Student: Which surface does the binder cover? The target is a Streptomyces response regulatory domain-containing protein, possibly just one domain of it: MITVLLVATDEEAVVLREHIHRNPHFRVISHTPSPRLALAQAHVLLPDVAVLDPSMNGDSDPAVLFTGLRALAPPSGVILRTTPATADFPELGDVLEEGAVHRAPRDDENSLMEALITIGRRRESCDPDR

The starting design is an 87-residue minibinder: MEEPEEIFVRLFRALLELGIDDDEDIEEFVKQVSERYGFETEFGKKIGELVKSLRKKVRKSGGKTKEPIEKFVSEFRKAFRKLLRKQ

Predicted structure:
Amino acid sequence: MITVLLVATDEEAVVLREHIHRNPHFRVISHTPSPRLALAQAHVLLPDVAVLDPSMNGDSDPAVLFTGLRALAPPSGVILRTTPATADFPELGDVLEEGAVHRAPRDDENSLMEALITIGRRRESCDPDR
Amino acid sequence: MEEPEEIFVRLFRALLELGIDDDEDIEEFVKQVSERYGFETEFGKKIGELVKSLRKKVRKSGGKTKEPIEKFVSEFRKAFRKLLRKQ
């Protein structure tokens, strides 16, 4: 069971939850539109992966959320749901070498599940620190 | 399952580190955590009131925020233990 935190509006979270739960290997355990509250929830719930949707809204920069999720112990995997306007998330090149961060274009219907499966396989390997 | 004390100590520490002090945000955070771990609604409400009360106390000492977060976390842990004994 791979646990998922959603960072998105309530409307988008309904759509994302339904999509993710088509595969019973994944479980959405919480959601919030607020990046700061999402990071707080992640500190307590320690999700295997966080899905950052462009619809998230709040009082902090998405890059701060991204950095905080990657600094958890153990780090959360991150899926960046992207549009052309959000292609500029920092640090993508360095983190993609580890395979715990993936981009999932919103206009590619299969991209989110493919990213979840990839991150899920890495988390279930014999090396949970990776 | 992790012990309730450790779950909510981690919650309180996160509130302090991330500067979350709005009552509605605290209530939502405690609710989400309580639901994730299957705590009774009334227990979750009591925890929410405790968290809000102690978070407000920390905010009122905010002009003196040089105190280590761990002092306030220890205070929360003691108060949480008292709450558990009254169950």

Tutor: It covers a helix face made of target R36, L37, L39, A40, Q41, H43, V44 and L45, along with nearby target I29 and S30. The binder meets this surface with its first two helices and the loop between them. All structures and outcomes here are model predictions, untested by experiment.

Student: Binder L11 and V33 touch target V44, and binder F29 lies against target L37, A40, Q41 and V44. What does L11K+F29H+V33T do?

Tutor: It is predicted to weaken binding greatly, so the starting design remains the template, the best design so far. No reliable bound structure emerges. Polar side chains probably suit this hydrophobic patch poorly, though the three effects cannot be separated.

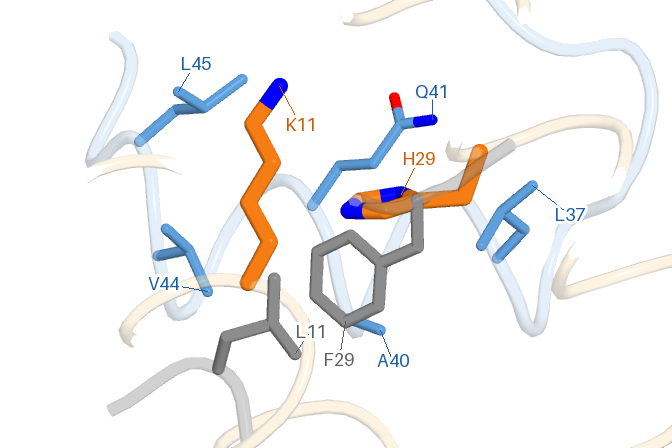
F29H and L11K near target L37, A40 and V44, with old side chains gray, new ones orange and target residues blue. Throughout, dashed lines are the polar contacts of just the one model drawn; the text follows the consensus of the predictions, so the two can differ.

Student: What about L18Q+R36H+Q87N? Binder L18 touches target L39 and A40, binder R36 touches target I29 and L45, and binder Q87 has no lasting contact.

Tutor: Predicted affinity increases, and this variant becomes the template. Binder Q18 and H36 keep those contacts, the Q18 backbone adds a hydrogen bond to target R36, and binder N87 stays unengaged. Binder A14, D25 and V33 gain packing against target A40, L37 and L45, respectively. A snugger fit may explain the gain, but no single mutation can be credited.

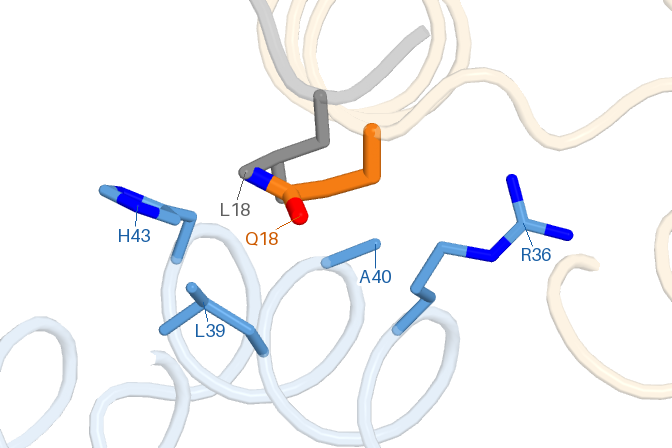
L18Q beside target R36, L39 and A40.

Student: Binder Q32 now hydrogen-bonds to target S30, Q41 and the H31 backbone, while binder A14 and Q18 meet target A40. How does A14T+Q18L+Q32N fare?

Tutor: Predicted affinity is essentially unchanged, and the template stays. Binder N32 keeps the hydrogen bonds, T14 also reaches target H43, and binder L18 loses the backbone bond to target R36. Other contacts come and go, so gains and losses may cancel.

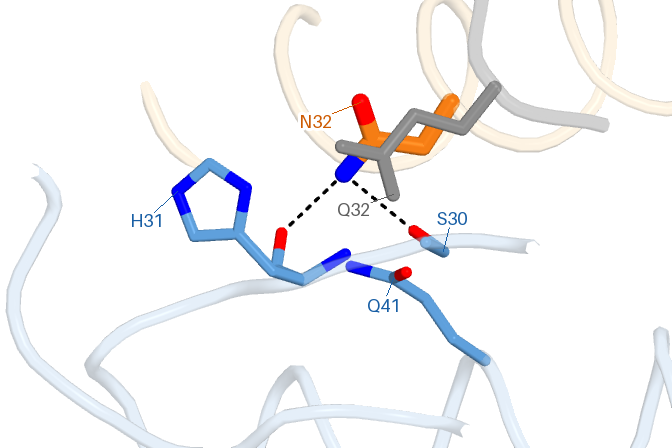
Q32N beside target S30, H31 and Q41.

Student: And R10V+F29R+V33F+H36Y? Binder R10 hydrogen-bonds to the backbone of target H43 and V44, and the other three cover the surface around target I29, L37, V44 and L45.

Tutor: This is predicted to impair binding severely, and the binder has no dependable placement. Valine cannot supply arginine's side-chain hydrogen bonds, and a charge at binder position 29 or extra bulk at 33 may disrupt the packing.

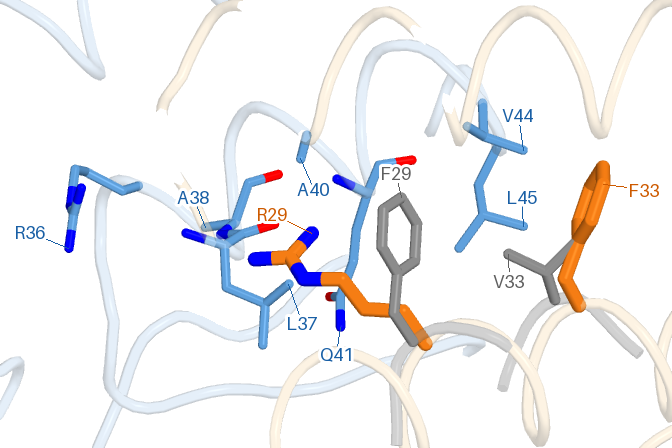
F29R and V33F, overlaid on the earlier pose, near target L37, A40, V44 and L45.

Student: R10P+D25P+Y37R changes that arginine too, along with binder D25, which touches target L37, and binder Y37, which bonds to the target V44 backbone. What happens?

Tutor: Predicted affinity decreases sharply, with no trustworthy complex to inspect. Both prolines fall within binder helices, which they probably distort because proline lacks the amide hydrogen that helical bonding needs.

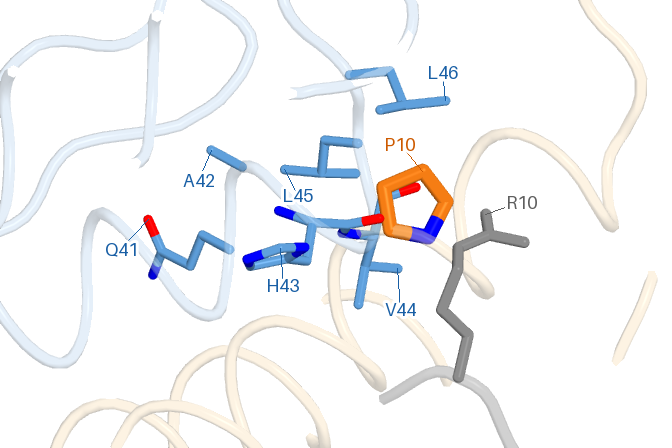
R10P, overlaid on the earlier pose, near target H43 and V44.

Student: What follows from R10I+I20L+Q32W+Y37F? Binder I20 rests on target R36 and L37, and the other three hydrogen-bond to the target.

Tutor: Binding is predicted to weaken greatly, and the docking is uncertain. Isoleucine and phenylalanine have no hydrogen-bonding groups in their side chains, and tryptophan is much larger than glutamine, so lost polar contacts are a plausible cause.

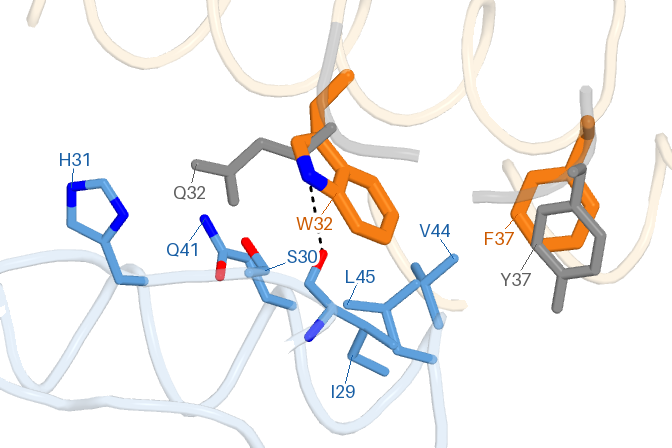
Q32W and Y37F near target S30, H31, Q41 and V44.

Student: How about L11V+A14T+V33L+H36F? In the template, binder L11 grazes target V44, binder A14 meets target A40, and binder V33 and H36 together cover target I29, V44 and L45.

Tutor: Predicted affinity decreases greatly. Binder V11 and T14 touch target V44, but binder L33 leaves it, and binder F36 trades target L45 for R27. Binder R10 also loses its bond to target H43, and binder Q18 and I20 lose some packing. Modest changes in shape may together unseat the interface.

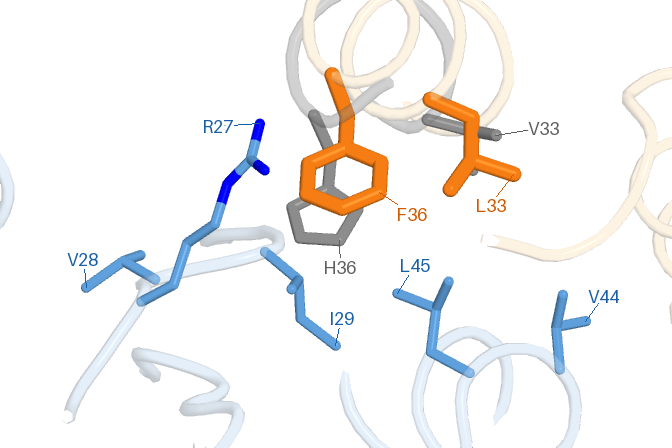
H36F and V33L near target R27, I29 and L45, with the old binder overlaid on the new pose.

Student: R10D+D25N+Q32V+V33E replaces the binder's hydrogen-bonding R10 and Q32, plus residues touching target L37, V44 and L45. What is the result?

Tutor: It is predicted to impair binding heavily, leaving no credible pose. Burying glutamate against hydrophobic target V44 and L45 would probably be costly, as would losing the hydrogen bonds.

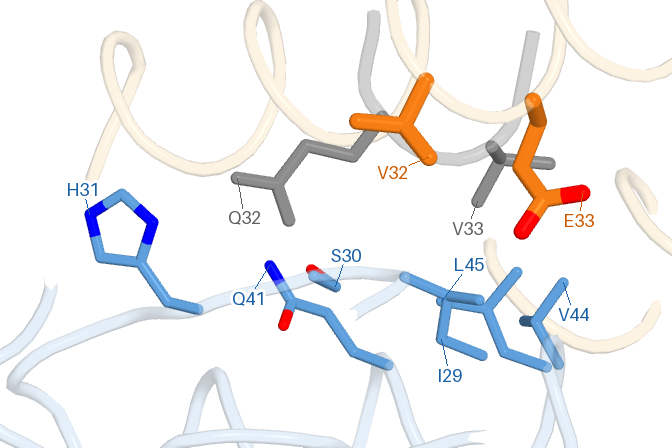
Q32V and V33E, overlaid on the earlier pose, near target S30, Q41, V44 and L45.

Student: And G19M+I20M+F29I? In the binder's loop, G19 just brushes target R36, while binder I20 and F29 both touch target L37.

Tutor: Predicted affinity decreases steeply, and the new contacts cannot be assigned. All the replacements are hydrophobic, so that property alone seems insufficient. The loop may need glycine's flexibility, or the patch may need phenylalanine's broad ring.

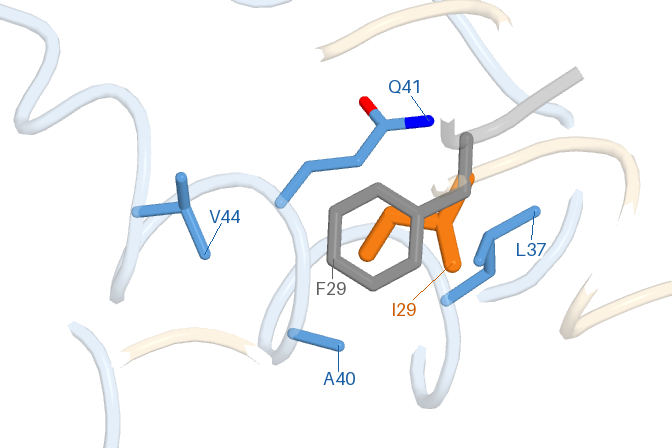
F29I beside target L37, A40, Q41 and V44.

Student: Binder I7 and L11 only skim target V44, and binder I20 sits on target R36 and L37. What does I7A+L11F+I20E do?

Tutor: It is predicted to weaken binding greatly, with no settled arrangement. Glutamate could in principle pair with target R36, but may suit target L37 poorly. Resizing binder residues 7 and 11 could also disturb how the binder's helices pack.

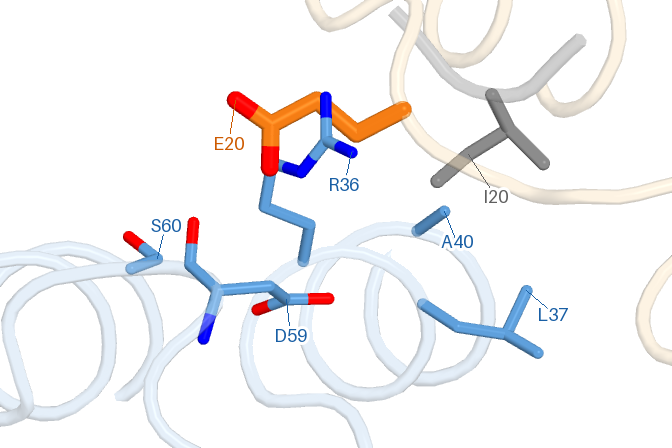
I20E, overlaid on the earlier pose, near target R36 and L37.

Student: What about M1S+A14Q+I20V+E28R? Binder M1 and E28 have no lasting contacts, binder A14 touches target A40, and binder I20 touches target R36 and L37.

Tutor: This is predicted to strengthen binding and becomes the template. Binder R28 forms a salt bridge with target D10, hydrogen-bonds to the backbone and side chain of target H31, and lies against target T32. Binder Q14 adds packing with target H43, while binder V20 keeps the loop's contacts and S1 stays unengaged. Reversing a negative charge near target D10 is an appealing explanation, although no variant isolates it.

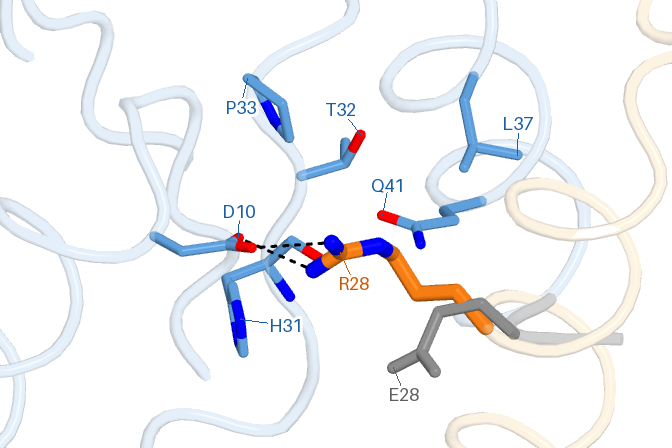
E28R beside target D10, H31 and T32.

Student: R10H+R28Q+H36S replaces that arginine, binder R10 on the target H43 and V44 backbone, and binder H36 on target I29 and L45. How does it compare?

Tutor: Predicted affinity decreases greatly. Binder H10 bonds to target H43 but no longer to V44, binder Q28 keeps only the bond to the target H31 backbone, and binder S36 scarcely reaches target L45. The shorter side chains probably lack the reach, and glutamine cannot form the salt bridge.

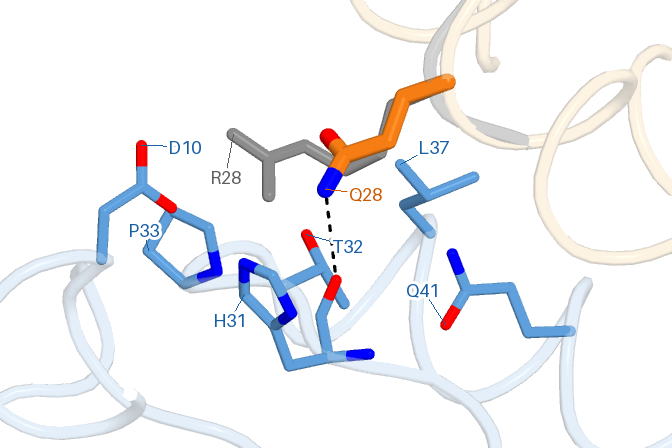
R28Q beside target D10, H31 and T32.

Student: And Q14Y+G19Y+R28D? Binder Q14 touches target A40 and H43, binder G19 grazes target R36, and binder R28 pairs with target D10.

Tutor: It is predicted to impair binding severely, and no convincing complex forms. Aspartate may repel target D10, while the tyrosines may crowd the target helix.

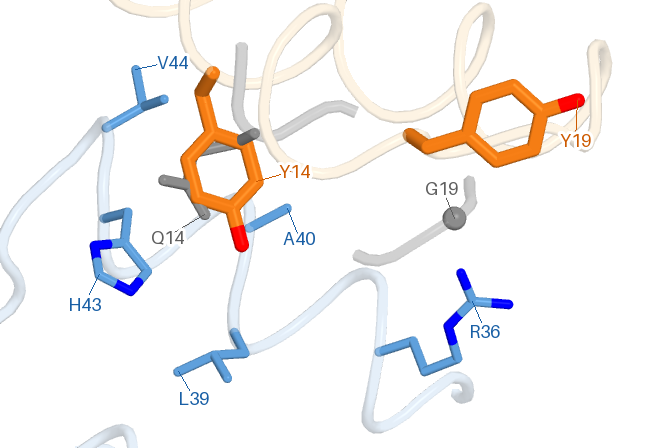
Q14Y and G19Y near target R36, L39, A40 and H43.

Student: What does F29G+H36R+F80V do? Binder F29 covers the target helix, binder H36 meets target I29 and L45, and binder F80 has no regular target contact.

Tutor: Predicted affinity decreases sharply. The binder shifts, its R36 bonding to the target D88 backbone and pairing with target E91, while its R10 loses target H43 and V44. Removing the F29 ring may dislodge the binder, and F80V may loosen its fold. A new salt bridge need not signal a better interface.

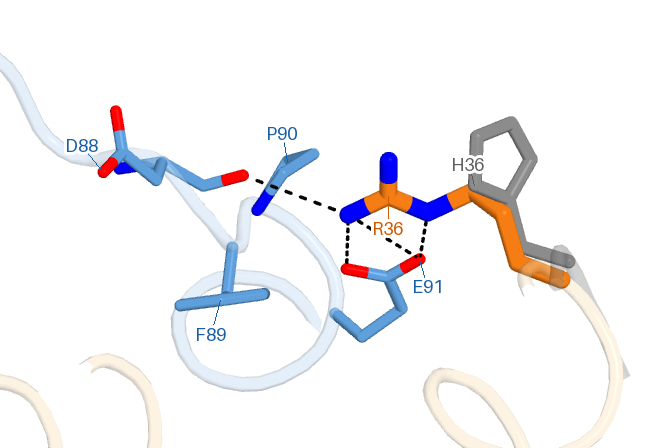
H36R near target D88 and E91, with the old binder overlaid on the new pose.

Student: How does I7D+D25E+Q32E+V33M fare? Binder I7 and V33 lie by target V44, binder D25 by target L37, and binder Q32 bonds to target H31 and Q41.

Tutor: Binding is predicted to weaken greatly. Without a reliable pose the contacts offer no explanation, though acids near target V44 and the H31 backbone may be unfavorable.

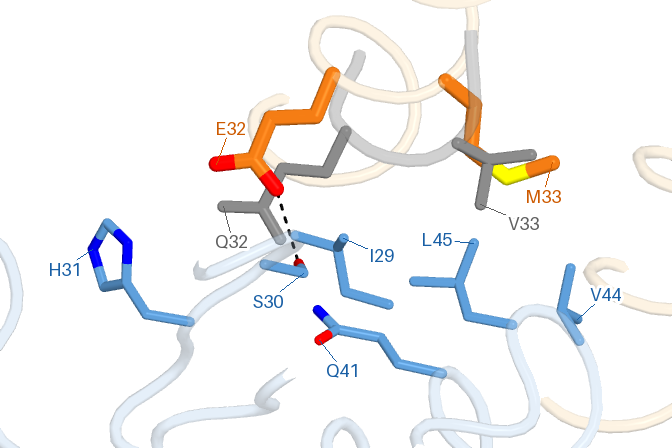
Q32E and V33M near target H31, Q41, V44 and L45.

Student: And Q18Y+D25M+R28Q+F29N? Binder Q18, D25 and F29 line the target helix from R36 to V44, and binder R28 reaches target D10.

Tutor: Predicted affinity decreases steeply, and the binder's position is unresolved. Losing both the aromatic ring and the charge that pairs with target D10 is a likely cause.

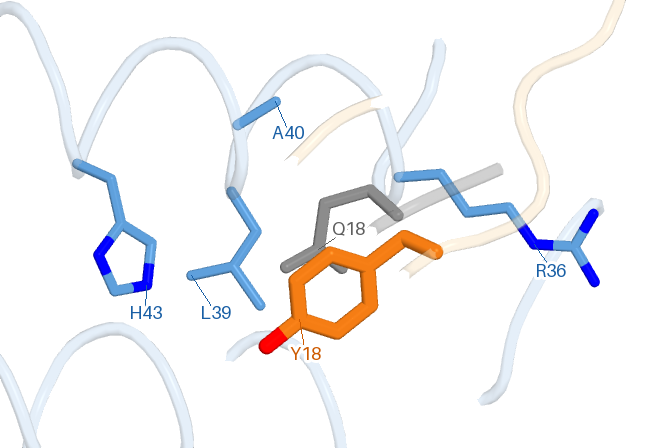
Q18Y beside target R36, L39 and A40.

Student: Binder D25 touches target L37, and binder V33 rests on target V44 and L45, which binder Y37 now only brushes. What about D25K+V33A+Y37I?

Tutor: It is predicted to impair binding heavily, with no dependable docking. Alanine may leave a gap over target V44 and L45, but either of the other mutations could contribute.

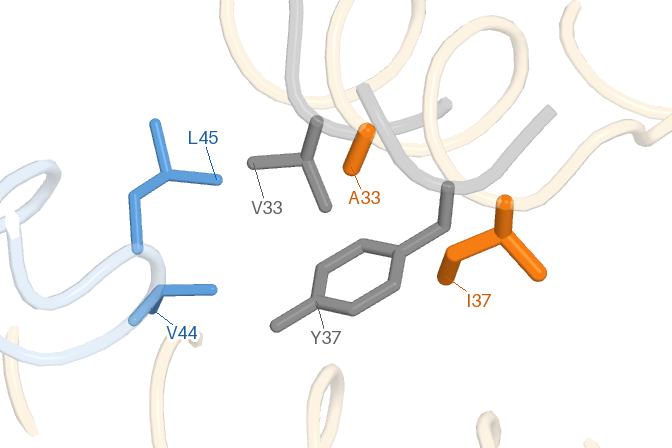
V33A and Y37I, overlaid on the earlier pose, near target V44 and L45.

Student: What happens with R10I+F29L+Q32M+V33E? Binder R10 and Q32 supply hydrogen bonds, and binder F29 and V33 flank target V44.

Tutor: Predicted affinity decreases greatly, and no clear pose emerges. The variant removes polar partners and puts a charge by the hydrophobic patch, probably mismatching both kinds of surface.

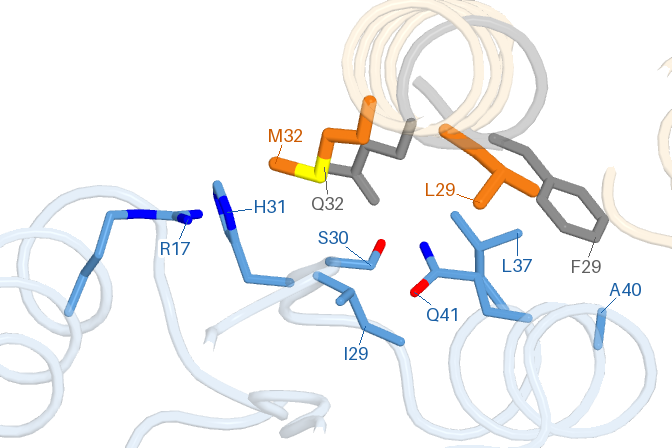
Q32M and F29L near target S30, H31, L37 and Q41.

Student: Which design is best overall?

Tutor: The one carrying L18Q+R36H+Q87N and M1S+A14Q+I20V+E28R, with predicted affinity far above the start: SEEPEEIFVRLFRQLLEQGVDDDEDIERFVKQVSEHYGFETEFGKKIGELVKSLRKKVRKSGGKTKEPIEKFVSEFRKAFRKLLRKN

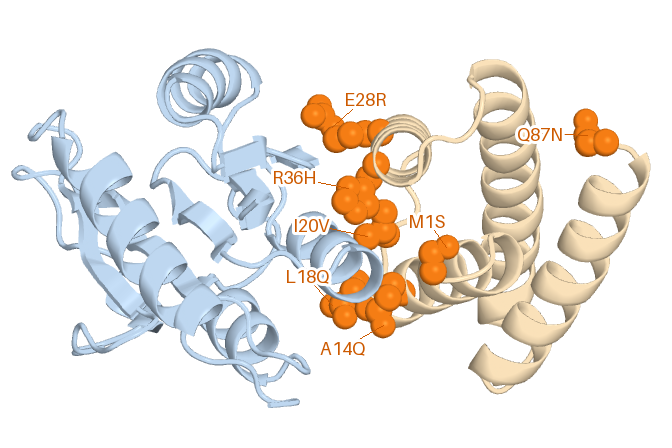
The whole final complex, with the target pale blue, the binder pale orange and side chains that differ from the start as orange spheres.

Student: What does this target want from a binder?

Tutor: The mutations come in groups, so each position's needs are inferred. The predictions favor a hydrophobic center, with aromatic binder F29 and compact V33 covering target L37, A40, V44 and L45. Around it, they favor long polar side chains: binder R10 for the target H43 and V44 backbone, binder R28 for target D10 and H31, and an amide at binder position 32 for target H31 and Q41.

At the edges, they favor binder Q14 and Q18 along the target helix, valine or isoleucine at binder position 20 against target R36 and L37, and binder H36 against target I29 and L45. They disfavor variants that put charge in the center or resize its side chains, shorten the binder's R10 or R28, replace its G19 with something bulky, or put proline in its helices.